The target is a DUF6883 domain-containing protein from Rubrobacteraceae.

Target sequence: MSTPGNPKPLPPAGWFASGEIDRRKFDEYLLSPTHPEGKHKLRLWESIFGIGVGNGARLEQLIRNQVGGGVVSERAPREDTRRFGVLIEDFEGPSGRGPVLTAWASDHGDYRELKPRLVTALPVVK

Starting binder sequence: PPPPPEEEDDEALILLMRMMRIIVRAIRSVLRRMRRSGDGGEARRLRRLLRIYMRILFILLEREEEDRRAYRRAKRRRRRQQ

A model of the two together, with the target as the first chain:
Amino acid sequence: MSTPGNPKPLPPAGWFASGEIDRRKFDEYLLSPTHPEGKHKLRLWESIFGIGVGNGARLEQLIRNQVGGGVVSERAPREDTRRFGVLIEDFEGPSGRGPVLTAWASDHGDYRELKPRLVTALPVVK
Amino acid sequence: PPPPPEEEDDEALILLMRMMRIIVRAIRSVLRRMRRSGDGGEARRLRRLLRIYMRILFILLEREEEDRRAYRRAKRRRRRQQ
Repeated sequence: MSTPGNPKPLPPAGWFASGEIDRRKFDEYLLSPTHPEGKHKLRLWESIFGIGVGNGARLEQLIRNQVGGGVVSERAPREDTRRFGVLIEDFEGPSGRGPVLTAWASDHGDYRELKPRLVTALPVVK
Repeated sequence: PPPPPEEEDDEALILLMRMMRIIVRAIRSVLRRMRRSGDGGEARRLRRLLRIYMRILFILLEREEEDRRAYRRAKRRRRRQQ
């Protein structure tokens, strides 16, 4: 029988700035003109912020620079994965500003010993 | 003939984006009020409201992703049957 532990604390927003962001997720999904789910997201990134095809490194940097100011929420876990949402309420891009939702996952465990990984990011029309 | 599936998908996306916009605007209002109110009962009520809106917001995000996956699976099945 294991001893009940303390409730797991909500990670601070700055934890997400050092997370794993796979650039292929941007270039092959979020900013891809041909990905069946991503192409609709590309339209939003371009029209709101001026972030288009080939700008994966730029989008990564903008997210890292701004996610630390976001509002953090923990979502229902899946399997052995903790899930988080971070709202960047006024994300500043090259051609405009507006809200961006970011979704993150982490392995089970103490967040101080782990890194989150980006699952998706979606602009919201203000 | 019925409208193409892509037109239905666009309408659902528009609705979800409108709902997300409404929730984000509510979140921004709560954050402004929290900054003005200091501490006490009002601030505690605003924090609870913020948590609720944040949960709703990310439920909407998950719904958008699930709806698009379901649409793609249905489209694949129709192509295989032709």

Every structure and binding change here is a computational prediction, not an observation.

## L50F and R68Y

Is the L50F/R68Y mutant predicted to bind more poorly than the incumbent, our starting design, as a colleague thinks? Yes, far more poorly. Both mutations sit on the binder's second helix. F50 leans on target V71, which leucine only grazed, and Y68 trades a faint contact with target E37 for K25 and Y29. Binder M17 loses target V124, but the contacts don't clearly explain so large a drop.

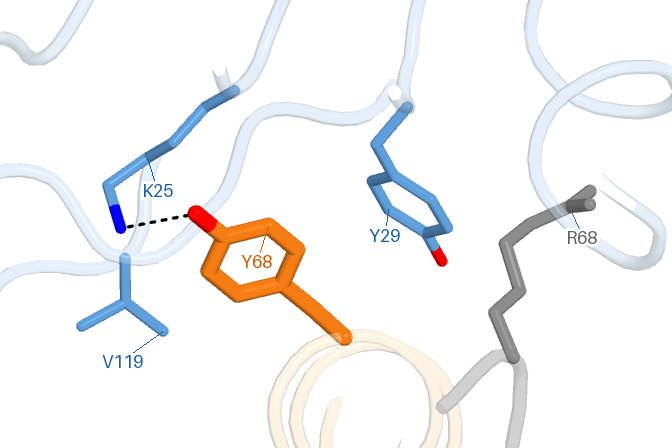
R68Y near target K25, Y29 and V119, with the old binder overlaid on the new pose; close-ups show old side chains in gray, new ones in orange and target residues in blue. Dashes in these pictures mark polar contacts in a single prediction; a bond that most other predictions lack is treated as absent in the text.

## M20Y and R21S

Would M20Y with R21S help or hurt predicted binding? Hurt, badly. On the binder's first helix, Y20 keeps methionine's contacts with target L122 and V124. S21 hydrogen-bonds to the backbone of target V125 but gives up arginine's packing against V125 and K126. Binder M17 again loses V124, and binder R28 loses its salt bridge to target D90.

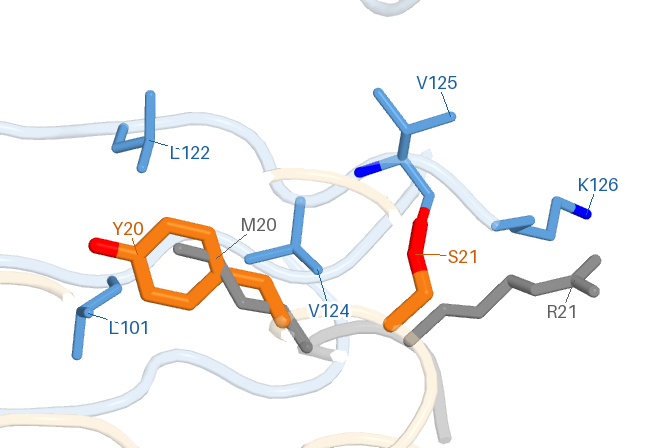
M20Y and R21S beside target L122, V124, V125 and K126.

## M20Y and R21V

If M20Y and R21V were the only changes, would predicted binding stay the same? No, it would fall. The binder shifts, leaving Y20 just brushing target L122 and P123, while V21 retains only target K126. Both tyrosine mutants lose, so the ring may suit this spot less well than flexible methionine, though position 21 changes in each too.

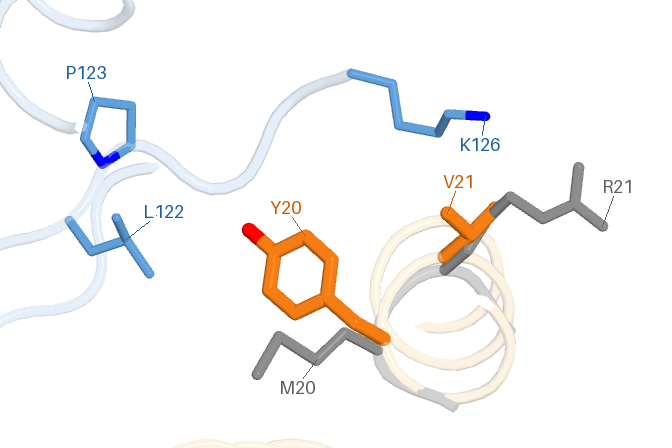
M20Y and R21V near target L122, P123 and K126, with the old binder overlaid on the new pose.

## M54W and L61I

Should M54W/L61I count as a gain-of-binding mutant? No, the predicted loss is large, and the model cannot place the binder reliably. In the incumbent's second helix, M54 lies across target V71, S73 and L87, and L61 meets target L101 and L122. A bulky indole or a differently branched side chain could spoil that fit, but either explanation is a guess.

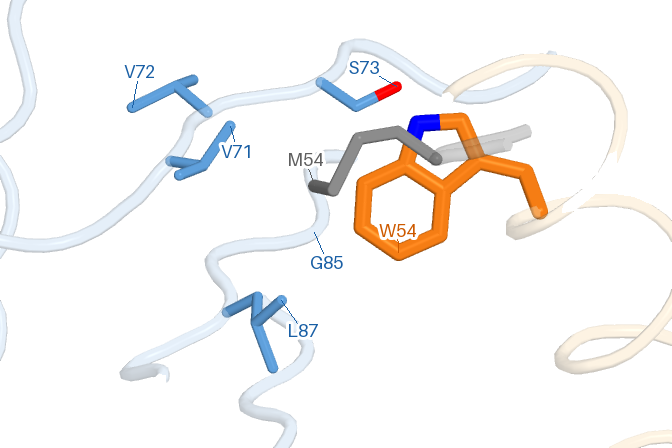
M54W, placed on the incumbent's pose, near target V71, S73 and L87.

## F58D and L61D

A colleague expects F58D/L61D to bind more poorly than the incumbent; does the model agree? Yes, by a wide margin. Binder F58 normally covers target R75, G85, V86 and L101, with L61 a helical turn away. Both aspartates form salt bridges to target R75 and R83, but the binder moves and its M20 leaves target L122 and V124. Charge pairing seems a poor substitute for burying nonpolar surface here.

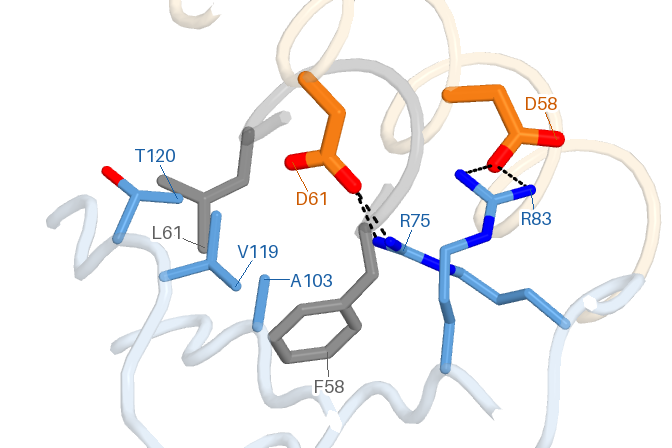
F58D and L61D near target R75 and R83, with the old binder overlaid on the new pose.

## L61E and E62Y

Do L61E and E62Y help or hurt in the model? They hurt severely, and no trustworthy complex emerges. One mutation puts a charge where leucine met target L101 and L122. The other removes the glutamate that paired with target R75, R78 and R83. Either could plausibly be costly.

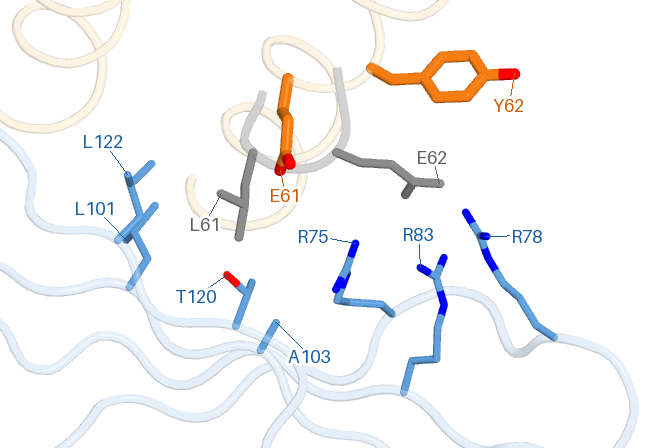
L61E and E62Y, placed on the incumbent's pose, near target R75, R78, R83, L101 and L122.

## D9K and F58D

With only D9K and F58D changed, would computed binding hold level? No, it would drop steeply. Binder D9, early in the first helix, hardly reached target H40, and lysine finds no lasting partner. D58 pairs with target R75 but abandons G85, V86 and L101, while binder R28 loses target E89 and D90. With L61 intact this time, suspicion of aspartate at 58 grows.

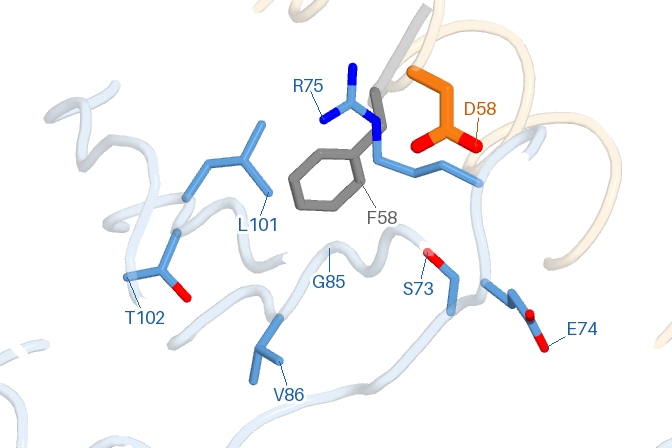
F58D among target R75, G85, V86 and L101.

## L61Q and R77E

Is L61Q/R77E a gain-of-binding mutant? No, it is predicted to lose binding. Binder position 77, far along the second helix, has no consistent partner with either charge. Q61 keeps target L122 but lets go of L101, and the binder resettles with its M20 off target L122 and V124. A polar amide between two leucines is the likelier culprit.

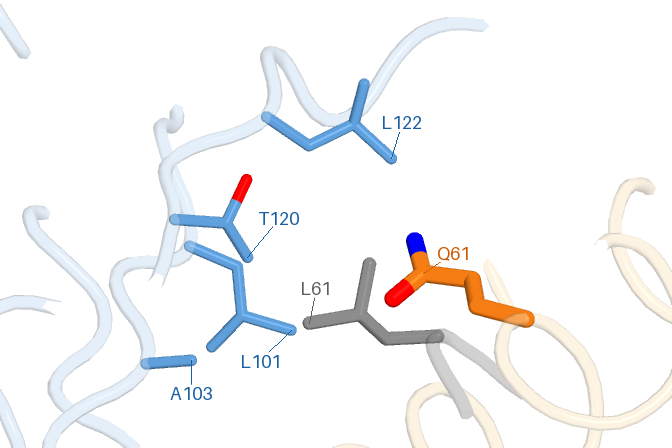
L61Q beside target L101 and L122.

## R21H and R35K

Would R21H/R35K bind more poorly than the incumbent, as my colleague suspects? Yes, according to the prediction. H21 keeps target K126 but loses V125. Farther along the first helix, K35 forms a salt bridge with target D90, where arginine only skimmed E89. The binder slides, however, and its M20 loses target L122 and V124, which may outweigh the new charge pair.

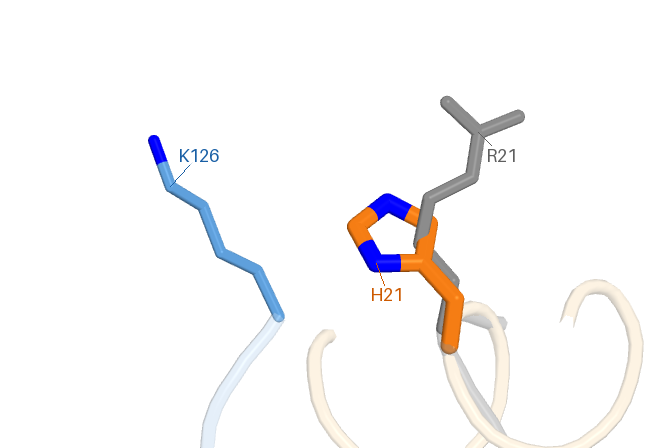
R21H beside target K126, with the old binder overlaid on the new pose.

## E64R and E65L

Would E64R and E65L strengthen or weaken the modelled interaction? Weaken it greatly, leaving no dependable binding arrangement. These second-helix glutamates make only glancing contacts, E64 with target K41 and E65 with target T120, which says little about the result. Removing both negative charges and adding a positive one near K41 may be unfavorable.

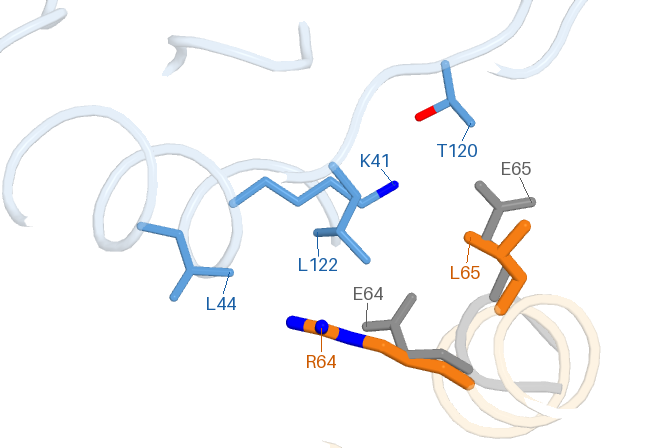
E64R and E65L, placed on the incumbent's pose, near target K41, L44, T120 and L122.

## I27M and E64I

If I27M and E64I were the only differences, would predicted binding be unchanged? No, it would be much weaker. M27, on the first helix, still rests against target L87, while I64 has no regular partner. The binder repositions, gaining contacts from its R51 to target L10 and V72 but pulling its M20 off target L122 and V124. It is unclear which mutation drives the move.

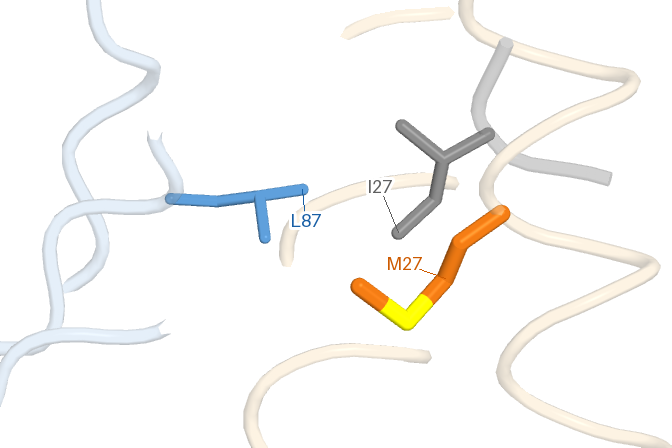
I27M beside target L87.

## M17Q and I59G

Does M17Q/I59G qualify as a gain-of-binding mutant? Yes, it is predicted to bind better and becomes the incumbent. Binder M17, on the first helix, lay against target L44, L122 and V124. Glutamine keeps V124 and hydrogen-bonds to the backbone of target P123 and V125. An amide can both donate and accept hydrogen bonds, which suits exposed backbone.

On the second helix, I59 had no stable contact and G59 just grazes target R75. Binder F58 gains target L87, while binder R28 loses target D90. Q17 offers the more obvious explanation, but the two mutations are never tested apart.

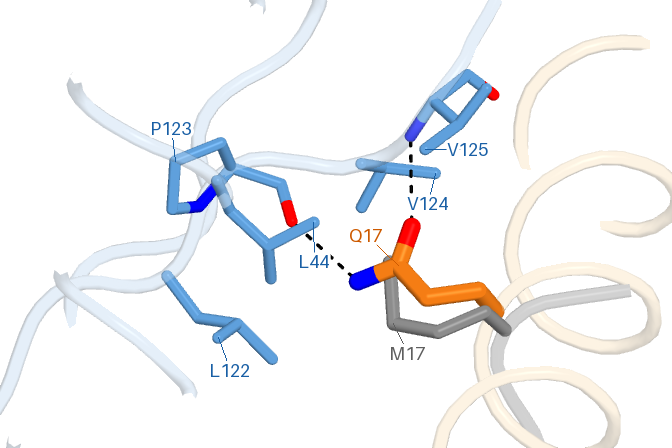
M17Q beside target L44, L122, P123, V124 and V125.

## Q17H and L61A

My colleague thinks Q17H/L61A binds more poorly than the new incumbent; is that the prediction? It is. H17 loses glutamine's backbone hydrogen bonds and holds no reliable contact, perhaps because its rigid ring cannot adopt the same geometry. A61 scarcely reaches target L101 and L122, so both helices give something up.

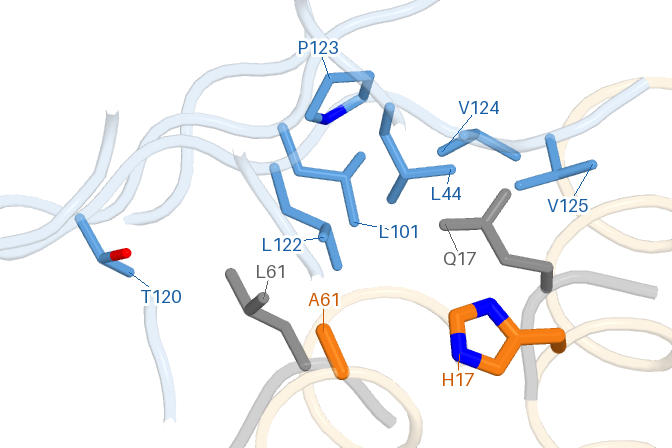
Q17H and L61A near target L101, L122, P123, V124 and V125.

## M54L and F58H

Are M54L and F58H expected to help or hurt? Hurt, and by a lot. L54 retains only target S73, losing V71 and L87. H58 hydrogen-bonds to S73 and touches target R75, but no longer covers G85, V86, L87 or L101. Binder L57 loses L87 as well. The new hydrogen bond apparently cannot repay so much lost packing.

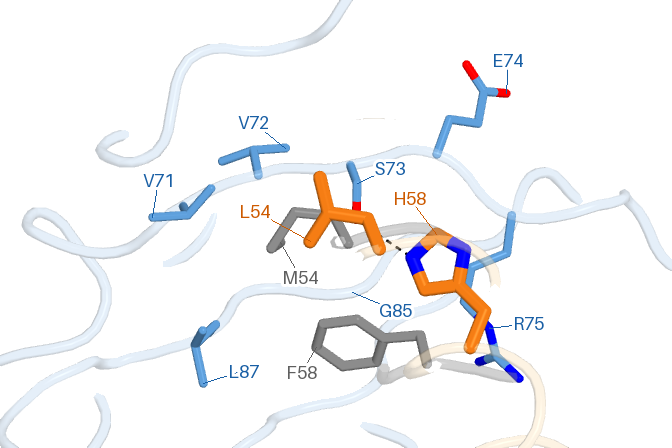
M54L and F58H near target V71, S73, R75, G85 and L87.

## R21A and F58M

Would predicted binding stay the same with just R21A and F58M? Yes, roughly, and the incumbent stays. A21 touches target V125 but loses the packing and backbone hydrogen bond to K126. M58 still covers target R75, G85 and L101, and binder V24 picks up target L87. This suggests that a sizeable nonpolar side chain matters more at 58 than aromaticity, and that arginine at 21 is not essential.

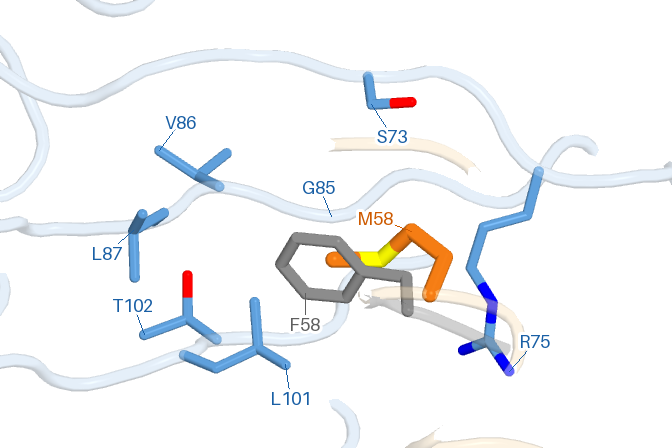
F58M among target R75, G85, V86, L87 and L101.

## Q17L and R21W

Should Q17L/R21W be considered a gain-of-binding mutant? No, predicted binding falls sharply, with no convincing placement on the target. Leucine's side chain cannot make Q17's hydrogen bonds to target P123 and V125. Tryptophan adds rigid bulk where binder R21 met target V125 and K126. Both changes face the target's C-terminal tail, and either might dislodge the helix.

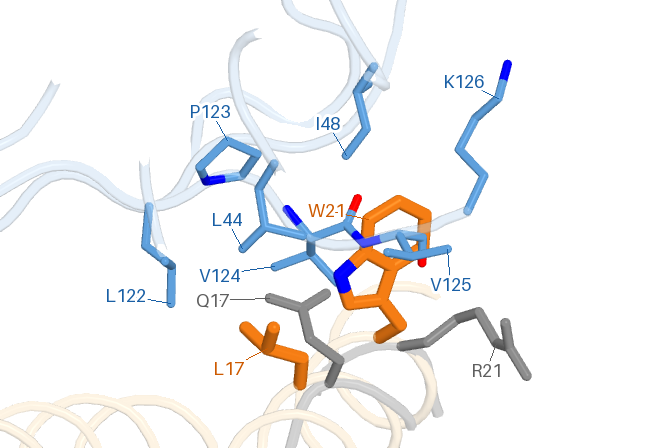
Q17L and R21W, placed on the incumbent's pose, near target L44 and P123 through K126.

## Q17K and R28N

Is my colleague's hunch that Q17K/R28N binds more poorly borne out in the model? Yes, it falls behind the incumbent. K17, which cannot accept a hydrogen bond through its side chain, finds no settled partner. Binder R28 held target E89 by a salt bridge and a backbone hydrogen bond, whereas N28 bonds to the backbone of target V124. The first helix shifts and its M20 loses target L122 and V124, perhaps because two anchors go at once.

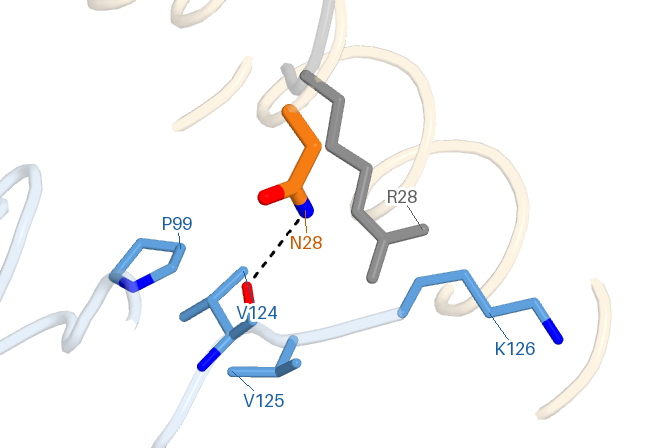
R28N near target P99, V124, V125 and K126, with the old binder overlaid on the new pose.

## M54S and F58Q

Would M54S with F58Q help or hurt computed binding? Hurt heavily, and the model settles on no credible complex. Binder M54 and F58 together cover the target strands around V71, L87 and L101. Smaller, polar replacements probably leave that surface poorly buried, in keeping with the aspartate and histidine mutants at 58.

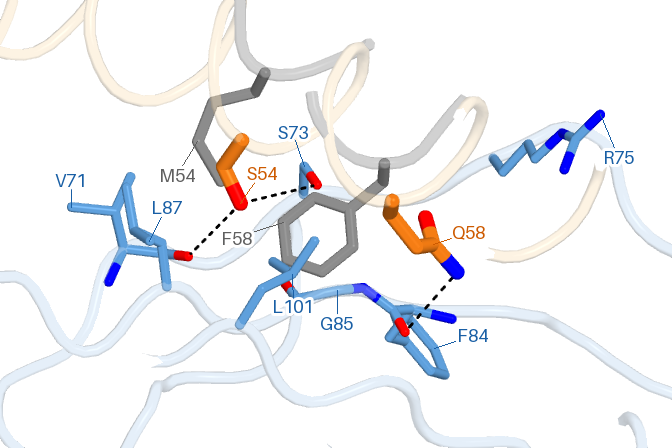
M54S and F58Q, placed on the incumbent's pose, near target V71, S73, R75, G85, L87 and L101.

## E64Y and R68A

If E64Y and R68A were the only differences, would predicted binding stay the same? No, it would rise, and this mutant becomes the incumbent. Binder E64 hardly touched target K41, whereas Y64 lies against target L122. A68 gives up arginine's contact with target E37 and hydrogen bond to H40, though binder R69 now meets E37.

Tyrosine plausibly extends the nonpolar cover over L122, a contact isoleucine did not make from this position. Alanine may leave room for the ring, but their contributions cannot be separated.

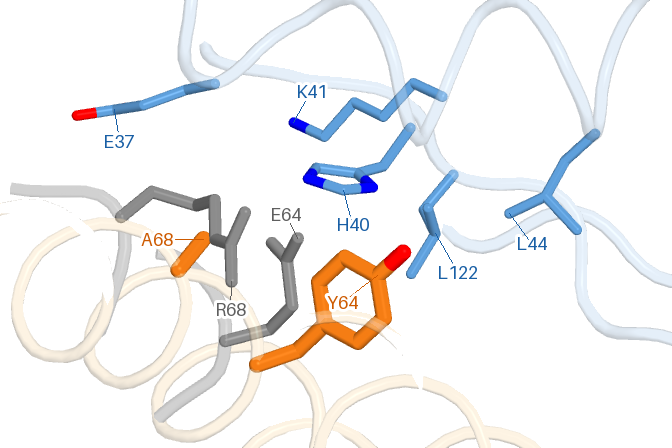
E64Y and R68A near target E37, H40, K41, L44 and L122.

## What this target wants

The best design carries M17Q, I59G, E64Y and R68A. It is predicted to bind better than the start, and its interface is modelled with confidence.

Final binder sequence: PPPPPEEEDDEALILLQRMMRIIVRAIRSVLRRMRRSGDGGEARRLRRLLRIYMRILFGLLERYEEDARAYRRAKRRRRRQQ

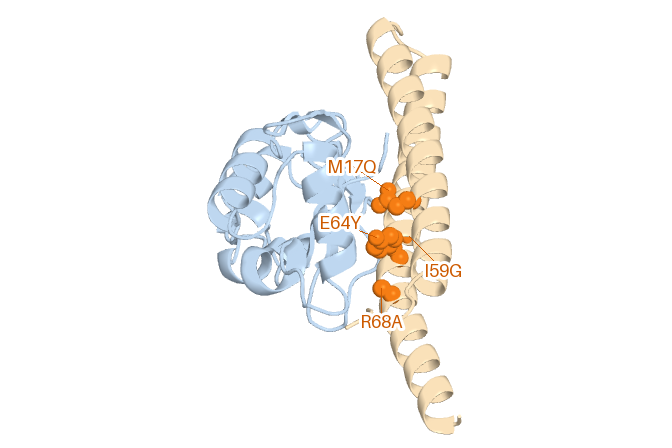
The final complex, with the target in pale blue, the binder in pale orange and side chains that differ from the start as orange spheres.

The predictions favor a nonpolar face on the binder's second helix, where M54, L57, F58 and L61 cover target V71, L87, L101 and L122. Position 58 appears to need a large hydrophobic side chain, with phenylalanine or methionine serving. Every mutant that replaces M54 or L61 loses ground. Just beyond them, tyrosine at 64 paired with alanine at 68 is favored.

On the first helix, they favor glutamine at 17 to hydrogen-bond with the backbone of target P123 and V125, and methionine at 20 against target L122 and V124. Charged partners line the rim of the final model: binder R28 with target E89, binder E62 with target R75, and binder E65 with target K41.

The predictions argue against polar or charged residues at 58 and 61, even ones that form new salt bridges, and against changes that pull binder M20 off its patch. Since every mutant carries two mutations, these preferences are inferences from patterns across pairs.